The starting design is a helical minibinder of 63 residues, modelled against ribosomal protein S14 from Burkholderia.

Target sequence: MKSSKSMPALDSDDVHVEILERSDTLLVVRWVEPGRCHYGEQRWRRRFAQRTGTCALSRQVIQRGEEVFRPAERPAPANASAMISAAQVLGLQVGK

Starting binder: PDELYEVILISFRRALAGMPISRSDELARRIYEEARRMVEEGKISEDEAYDWFDDVLLEIRAQ

Structure prediction before any mutation:
Amino acid sequence: MKSSKSMPALDSDDVHVEILERSDTLLVVRWVEPGRCHYGEQRWRRRFAQRTGTCALSRQVIQRGEEVFRPAERPAPANASAMISAAQVLGLQVGK
Amino acid sequence: PDELYEVILISFRRALAGMPISRSDELARRIYEEARRMVEEGKISEDEAYDWFDDVLLEIRAQ
């Protein structure tokens, strides 16, 4: 039987994501992607997902239109397409 | 075909899911028309239209 080769191997190194500061509208994120990019204090803003993707923090699927945080810096950083689920990082069900 | 409209529509439906779809769709169409008008008048770019509608929807949702 023939195996599918449509999925290239991804970089085996994990992206290391740390939330340095958080609020309802802004995150400050440390992003380490070995061999690719490293941001010590990157600003992310609250947005609605323009396409389906994967949460960089939880690795869960994000659907188009879901609330996310995305990098807000200009010019576009190497991780401009990255998303973090707002529900995951803010703990929407957390009382305090 | 209009990607801006499609993103606005689905974003409103998800963010305002407690509202009847006909109502959230009406709001989405109004916001899309305003965004498109501002882009056509040269007041904002298409990228800025995405930022603008996101801020509007977040504000509506907070109510």
């Amino acid at each position: 039987m023939k195996s599918s080769k449509s999925m290239p191997a991804l970089d085996s190194d994990d992206v290391h994501v740390e939330i340095l500061e958080r609020s309802d509208t802004l995150l400050v994120v440390r992003w380490v992607e070995p061999g690719r990019c490293h941001y010590g204090e990157q600003r992310w803003r609250r947005r609605f997902a323009q396409r389906t993707g994967t949460c960089a923090l939880s690795r869960q699927v994000i659907q188009r239109g879901e609330e996310v945080f995305r990098p807000a810096e200009r010019p576009a950083p190497a991780n401009a397409s990255a998303m973090i689920s707002a529900a995951q990082v803010l703990g929407l069900q957390v009382g305090k | 075909p209009d990607e801006l409209y499609e993103v606005i529509l689905i974003s409103f439906r998800r963010a305002l899911a407690g509202m009847p779809i006909s109502r959230s769709d009406e709001l989405a169409r109004r916001i899309y028309e305003e965004a498109r008008r501002m882009v056509e008048e040269g007041k904002i770019s298409e990228d800025e239209a995405y930022d603008w509608f996101d801020d509007v929807l977040l504000e509506i949702r907070a109510q």

The binder lays helices 1 and 3 across strands and loops of the target. Its Ser11, Ala15, Asp54, Leu57 and Leu58 surround target Phe48, while Val7 and Tyr50 meet target Gln50, and Ile10 and Arg14 reach target Arg64. Binder Glu6, Asp51, Asp55 and Arg61 form salt bridges with target Arg64, Arg47, Arg45 and Glu67, respectively.

All structures and outcomes here come from computing and comparing predicted complexes, not from measurement. Each variant is made from the parent, the best design so far.

What happens with the binder swaps Asp2→Ser and Ile10→Phe?

Prediction: The modelled interface deteriorates sharply, and the binder cannot be placed reliably. Asp2, in a loop, has no lasting target contact, whereas Ile10 rests against target Arg64. A rigid aromatic ring may fit poorly there, though neither swap is tested alone.

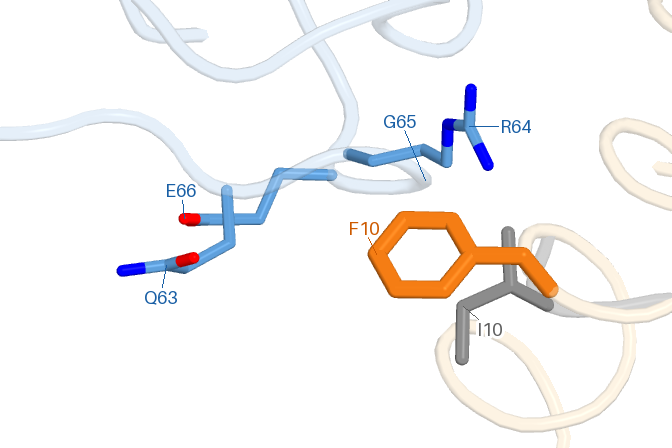
Ile10→Phe, overlaid on the parent's pose, with the old side chain gray, the new one orange and target Gln63 to Glu66 blue. Dashes in these pictures mark polar contacts in a single prediction; the text goes by what most predictions agree on, which may be fewer bonds.

How does the parent respond to Ile10→Val, Arg14→Pro, Asp54→Tyr and Leu58→Phe?

Prediction: A large predicted loss follows, with no dependable pose. In the parent, Arg14 and Asp54 hydrogen-bond to the backbones of target Arg64 and Phe48, respectively. Proline may distort helix 1, and the two new rings may crowd target Phe48.

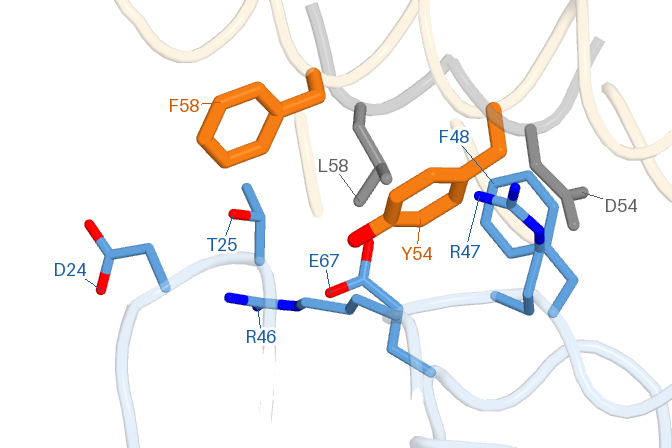
Asp54→Tyr and Leu58→Phe beside target Arg46, Arg47 and Phe48.

What comes of Ala15→Met, Tyr50→Thr, Asp51→Asn and Asp54→Leu?

Prediction: This is a far poorer predicted binder, and its placement is uncertain. Asn51 lacks the charge that pairs Asp51 with target Arg47, and a leucine side chain cannot make the hydrogen bond of Asp54. Either could matter, as could the changes facing target Phe48 and Gln50.

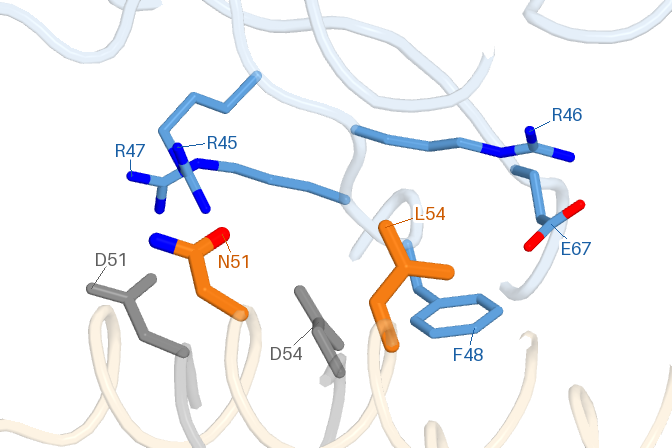
Asp54→Leu and Asp51→Asn near target Arg45 to Phe48.

What do Asp51→Tyr and Asp54→Trp do on helix 3?

Prediction: The modelled interaction gets much weaker, leaving no credible pose. Both parent aspartates contact target Arg47, so the variant probably suffers from trading complementary charge for bulk against this basic strand.

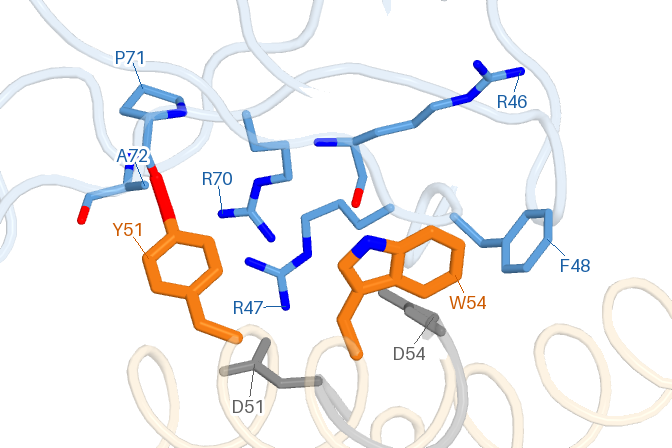
Asp54→Trp and Asp51→Tyr with target Arg46, Arg47 and Phe48.

How does a variant with Arg14→Tyr and Asp54→Ser compare?

Prediction: It is a far better predicted binder and becomes the parent. Tyr14 still lies against target Gly65 and Glu66, and Ser54 against target Arg47 and Phe48, although both hydrogen bonds to the target backbone disappear. Elsewhere, binder Glu3 gains a salt bridge to target Arg51, and binder Phe53 reaches target Phe48. The smaller serine may let helix 3 settle more snugly, but the two swaps are not separated.

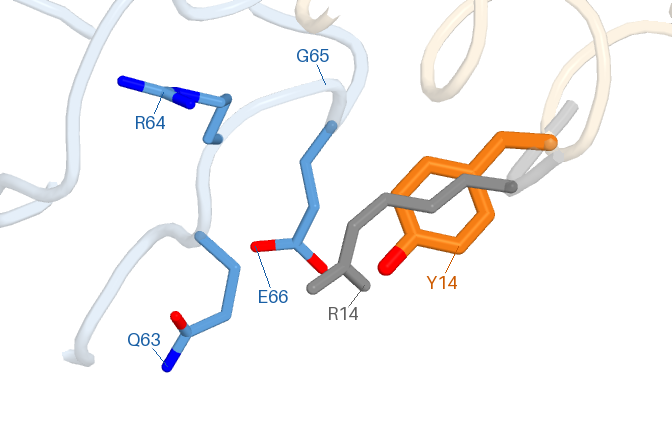
Arg14→Tyr beside target Arg64, Gly65 and Glu66.

What is the effect of Glu3→Gly and Arg61→Leu?

Prediction: The modelled interaction gets weaker. Gly3 gives up the salt bridges of Glu3 to target Arg51 and Arg64. Leu61 removes a positive charge close to target Arg46 but only grazes target Glu67, the salt-bridge partner of Arg61. Binder Ala15 also leaves target Phe48. These losses apparently outweigh any relief from repulsion.

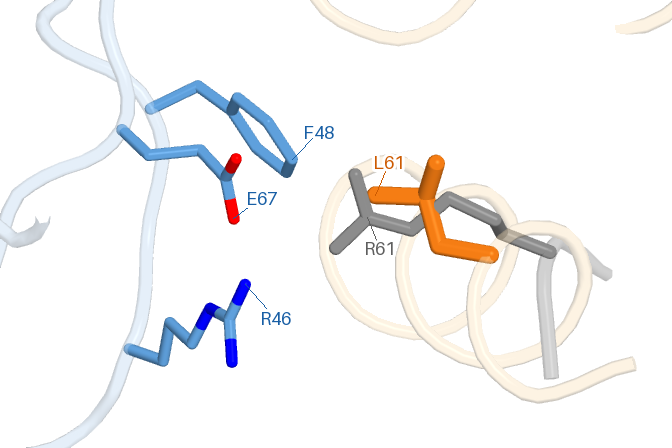
Arg61→Leu among target Arg46, Phe48 and Glu67.

Where do Ser24→Pro, Glu34→Asp, Tyr50→Ala and Leu58→Asn lead?

Prediction: The result is a predicted loss, with a shifted pose. The first two swaps, on helix 2, have no steady target contact, and Ala50 still meets target Gln50. Asn58 leaves target Phe48 to touch target Thr25 and hydrogen-bond to the backbone of target Arg46. Binder Leu4 and Ile8 find new packing, which seems not to compensate as binder Glu3 and Glu6 lose their salt bridges.

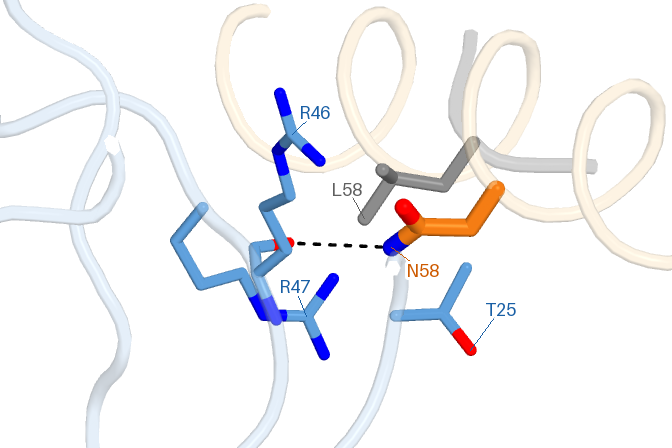
Leu58→Asn near target Thr25, Arg46 and Arg47, with the parent overlaid on the new pose.

What follows from Glu3→Phe and Ala15→Gly on helix 1?

Prediction: The modelled interface deteriorates greatly, and no convincing pose emerges. Phe3 cannot form the glutamate's salt bridges, while Gly15 removes a methyl group from beside target Phe48 and may loosen the helix. This pair alone cannot show which matters.

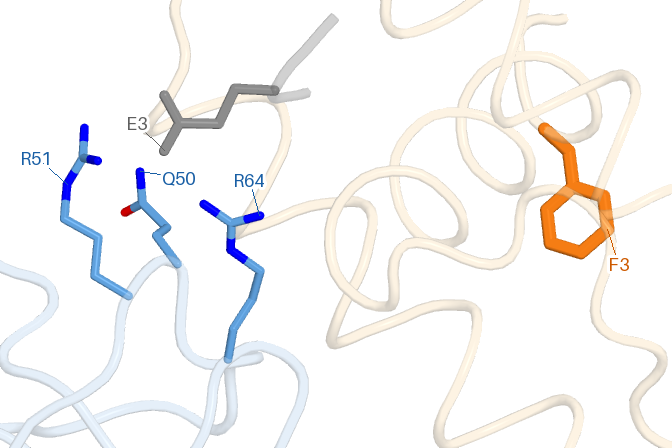
Glu3→Phe, overlaid on the parent's pose, near target Gln50, Arg51 and Arg64.

How does the binder fare with Glu48→Gln and Ser54→Asp?

Prediction: It suffers a large predicted loss and has no reliable placement. Binder Glu48 only brushes target Arg74, whereas Ser54 sits against target Arg47 and Phe48. The returning aspartate is therefore the likelier cause, suggesting that small size matters more here than complementary charge.

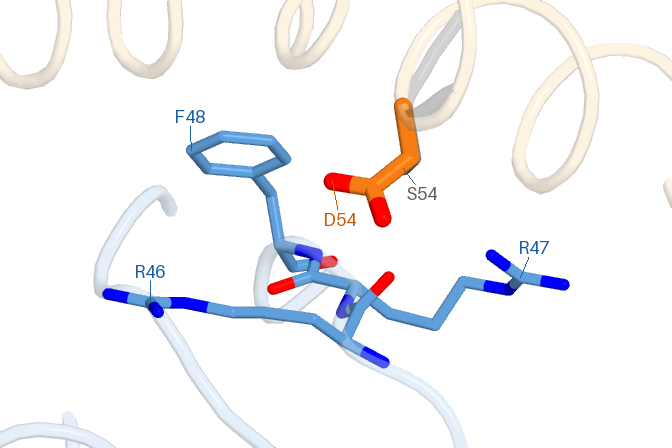
Ser54→Asp, overlaid on the parent's pose, against target Arg46, Arg47 and Phe48.

What if helix 3 carries Leu58→Ser and Arg61→Asn?

Prediction: The variant is a much poorer predicted binder, with no trustworthy pose. Short polar side chains probably cannot replace the packing of Leu58 against target Arg46 and Phe48, or the salt bridge from Arg61 to target Glu67.

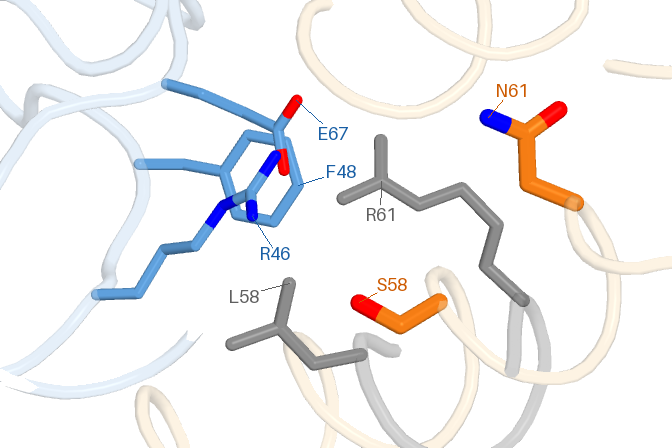
Leu58→Ser and Arg61→Asn facing target Arg46, Phe48 and Glu67.

What results from Glu3→Tyr, Ile10→Leu, Tyr14→Arg and Tyr50→Phe?

Prediction: The modelled interaction is essentially unchanged, so the parent stays. Tyr3 trades salt bridges for a hydrogen bond to the backbone of target Gln50 and packing against target Arg64. Arg14 regains its bond to the backbone of target Arg64, while Leu10 and Phe50 preserve their predecessors' contacts. Neither Glu3 nor Tyr14 appears indispensable.

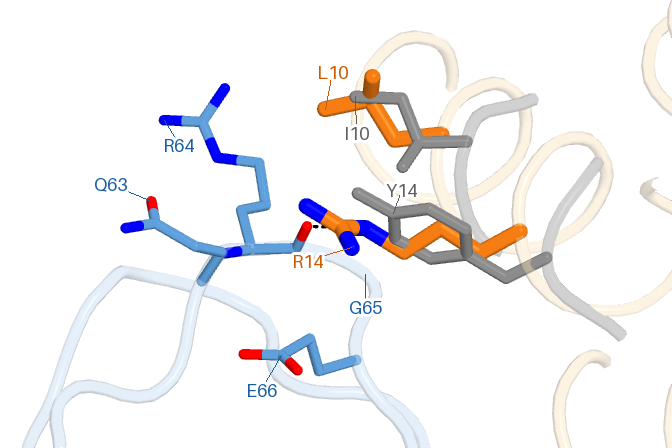
Tyr14→Arg and Ile10→Leu along target Gln63 to Glu66.

How do Glu3→Tyr, Tyr50→Ile, Leu57→Phe and Arg61→Val play out?

Prediction: The modelled interaction weakens greatly, and the pose is unresolved. Tyr3 is tolerated in the preceding variant, so suspicion falls on helix 3. Ile50 removes a ring beside target Gln50, Phe57 may crowd target Phe48, and Val61 cannot pair with target Glu67.

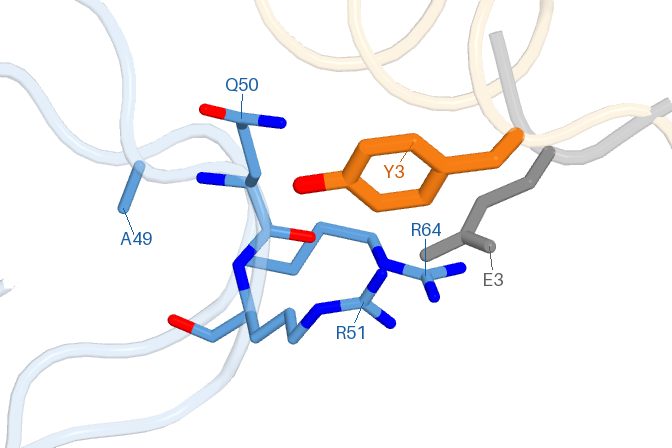
Glu3→Tyr, overlaid on the parent's pose, beside target Gln50, Arg51 and Arg64.

What about Ile10→Ser, Tyr14→Glu, Asp55→Tyr and Leu58→Glu?

Prediction: The predicted loss is large, with no clear docking position. Glu14 would bring an acid near target Glu66, and Glu58 would put a charge against the ring of target Phe48. Tyr55 also forfeits the parent's salt bridge to target Arg47, and Ser10 offers target Arg64 less surface. Any of these might contribute.

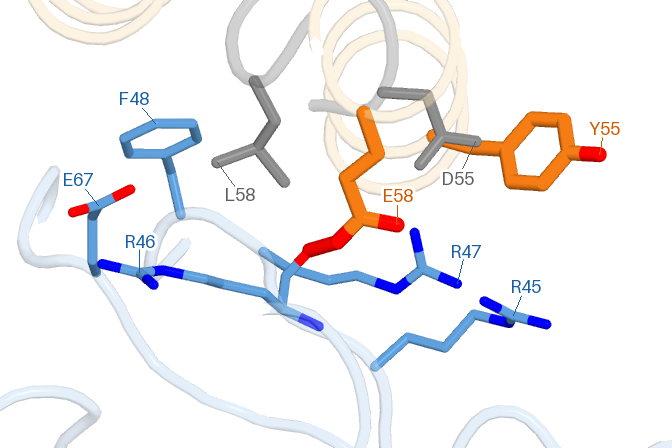
Leu58→Glu and Asp55→Tyr near target Arg45 to Phe48.

What does combining Glu3→Phe, Ile10→Glu, Tyr14→Arg and Tyr50→Phe give?

Prediction: The modelled interface improves, and all four swaps pass into the new parent. Phe3 replaces salt bridges with packing against target Gln50 and Arg51. Arg14 again hydrogen-bonds to the backbone of target Arg64, and Phe50 stays on target Gln50. Glu10 lies against target Arg64 as isoleucine did, and its charge may help, although no salt bridge appears.

Only Phe3 and Glu10 distinguish this variant from the earlier one carrying Arg14 and Phe50, so one or both probably supply the gain. The earlier loss with Phe3 now points more toward its companion, Gly15.

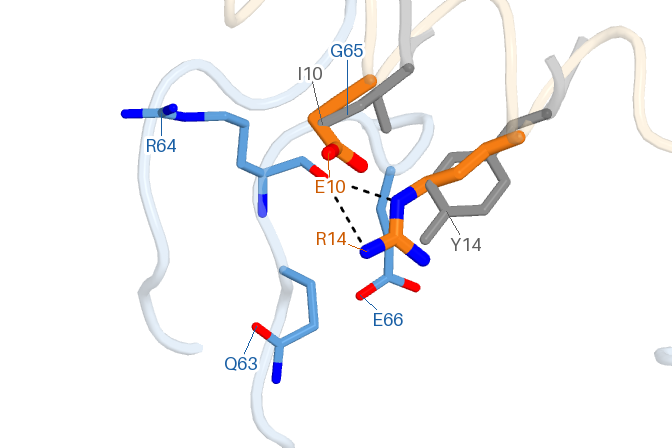
Tyr14→Arg and Ile10→Glu beside target Arg64, Gly65 and Glu66.

How does this parent take Glu6→Trp, Glu10→Lys, Arg14→Gly and Asp51→Asn?

Prediction: It becomes a far poorer predicted binder, and the pose moves. Trp6 and Gly14 lose steady target contact and Lys10 merely skims target Gly65, so all three positions let go of target Arg64. Asn51 hydrogen-bonds to target Arg47 but lacks the aspartate's salt bridges to target Arg47 and Arg74. Binder Phe3 and Val7 leave target Gln50, and new contacts, such as Val7 with target Phe48, evidently fall short.

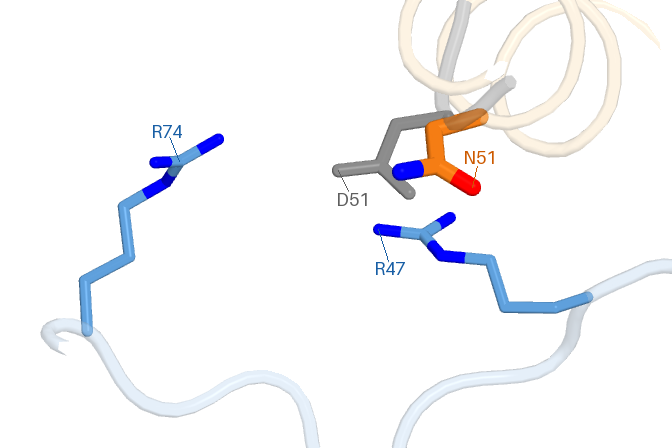
Asp51→Asn with target Arg47 and Arg74.

What do Glu6→Asp and Leu58→Ile bring?

Prediction: The modelled interface deteriorates severely, and the parent is kept. Asp6, one carbon shorter, scarcely reaches target Arg64 and loses the salt bridge. Ile58, branched nearer the backbone, keeps target Arg46 but misses target Phe48, and binder Phe3 slips off target Arg51. Reach and shape seem to matter even when chemical class is conserved.

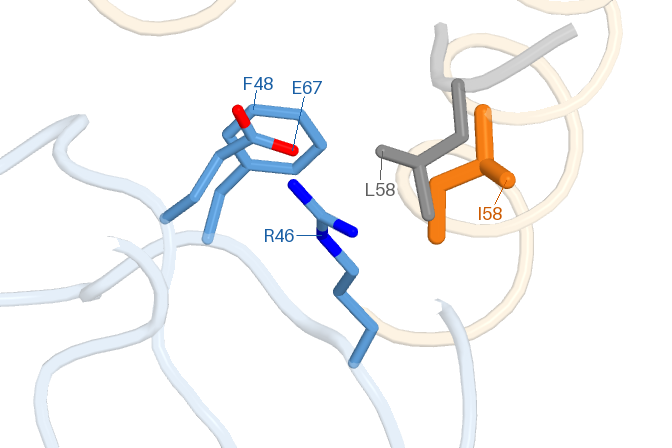
Leu58→Ile beside target Arg46, Phe48 and Glu67.

The best design overall is a far better predicted binder than the start. It carries Glu3→Phe, Ile10→Glu, Tyr50→Phe and Asp54→Ser, with position 14 back at arginine.

Final binder: PDFLYEVILESFRRALAGMPISRSDELARRIYEEARRMVEEGKISEDEAFDWFSDVLLEIRAQ

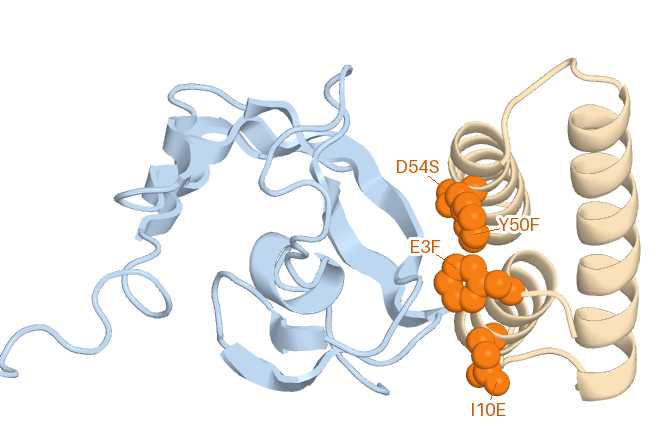
The final complex, with the target pale blue, the binder pale orange and side chains that differ from the start as orange spheres.

The predictions favor a binder that encloses target Phe48 with small side chains at 11, 15 and 54 and hydrophobic ones at Phe53, Leu57 and Leu58. Nearby, they favor aromatic rings at 3 and 50, joined by Val7, against target Gln50. The target's arginines call for acids with enough reach: Glu6 for target Arg64, with Glu10 alongside, and Asp51 and Asp55 for target Arg47. Binder Arg61 pairs with target Glu67, and arginine or tyrosine at 14 covers target Gly65 and Glu66.

Because the swaps come in groups, the warnings are inferences. The predictions argue against aspartate or bulky residues at 54, replacing Leu58 or Arg61, shortening Glu6, removing the acids that face target Arg47, and putting glycine or proline on the contact face of helix 1.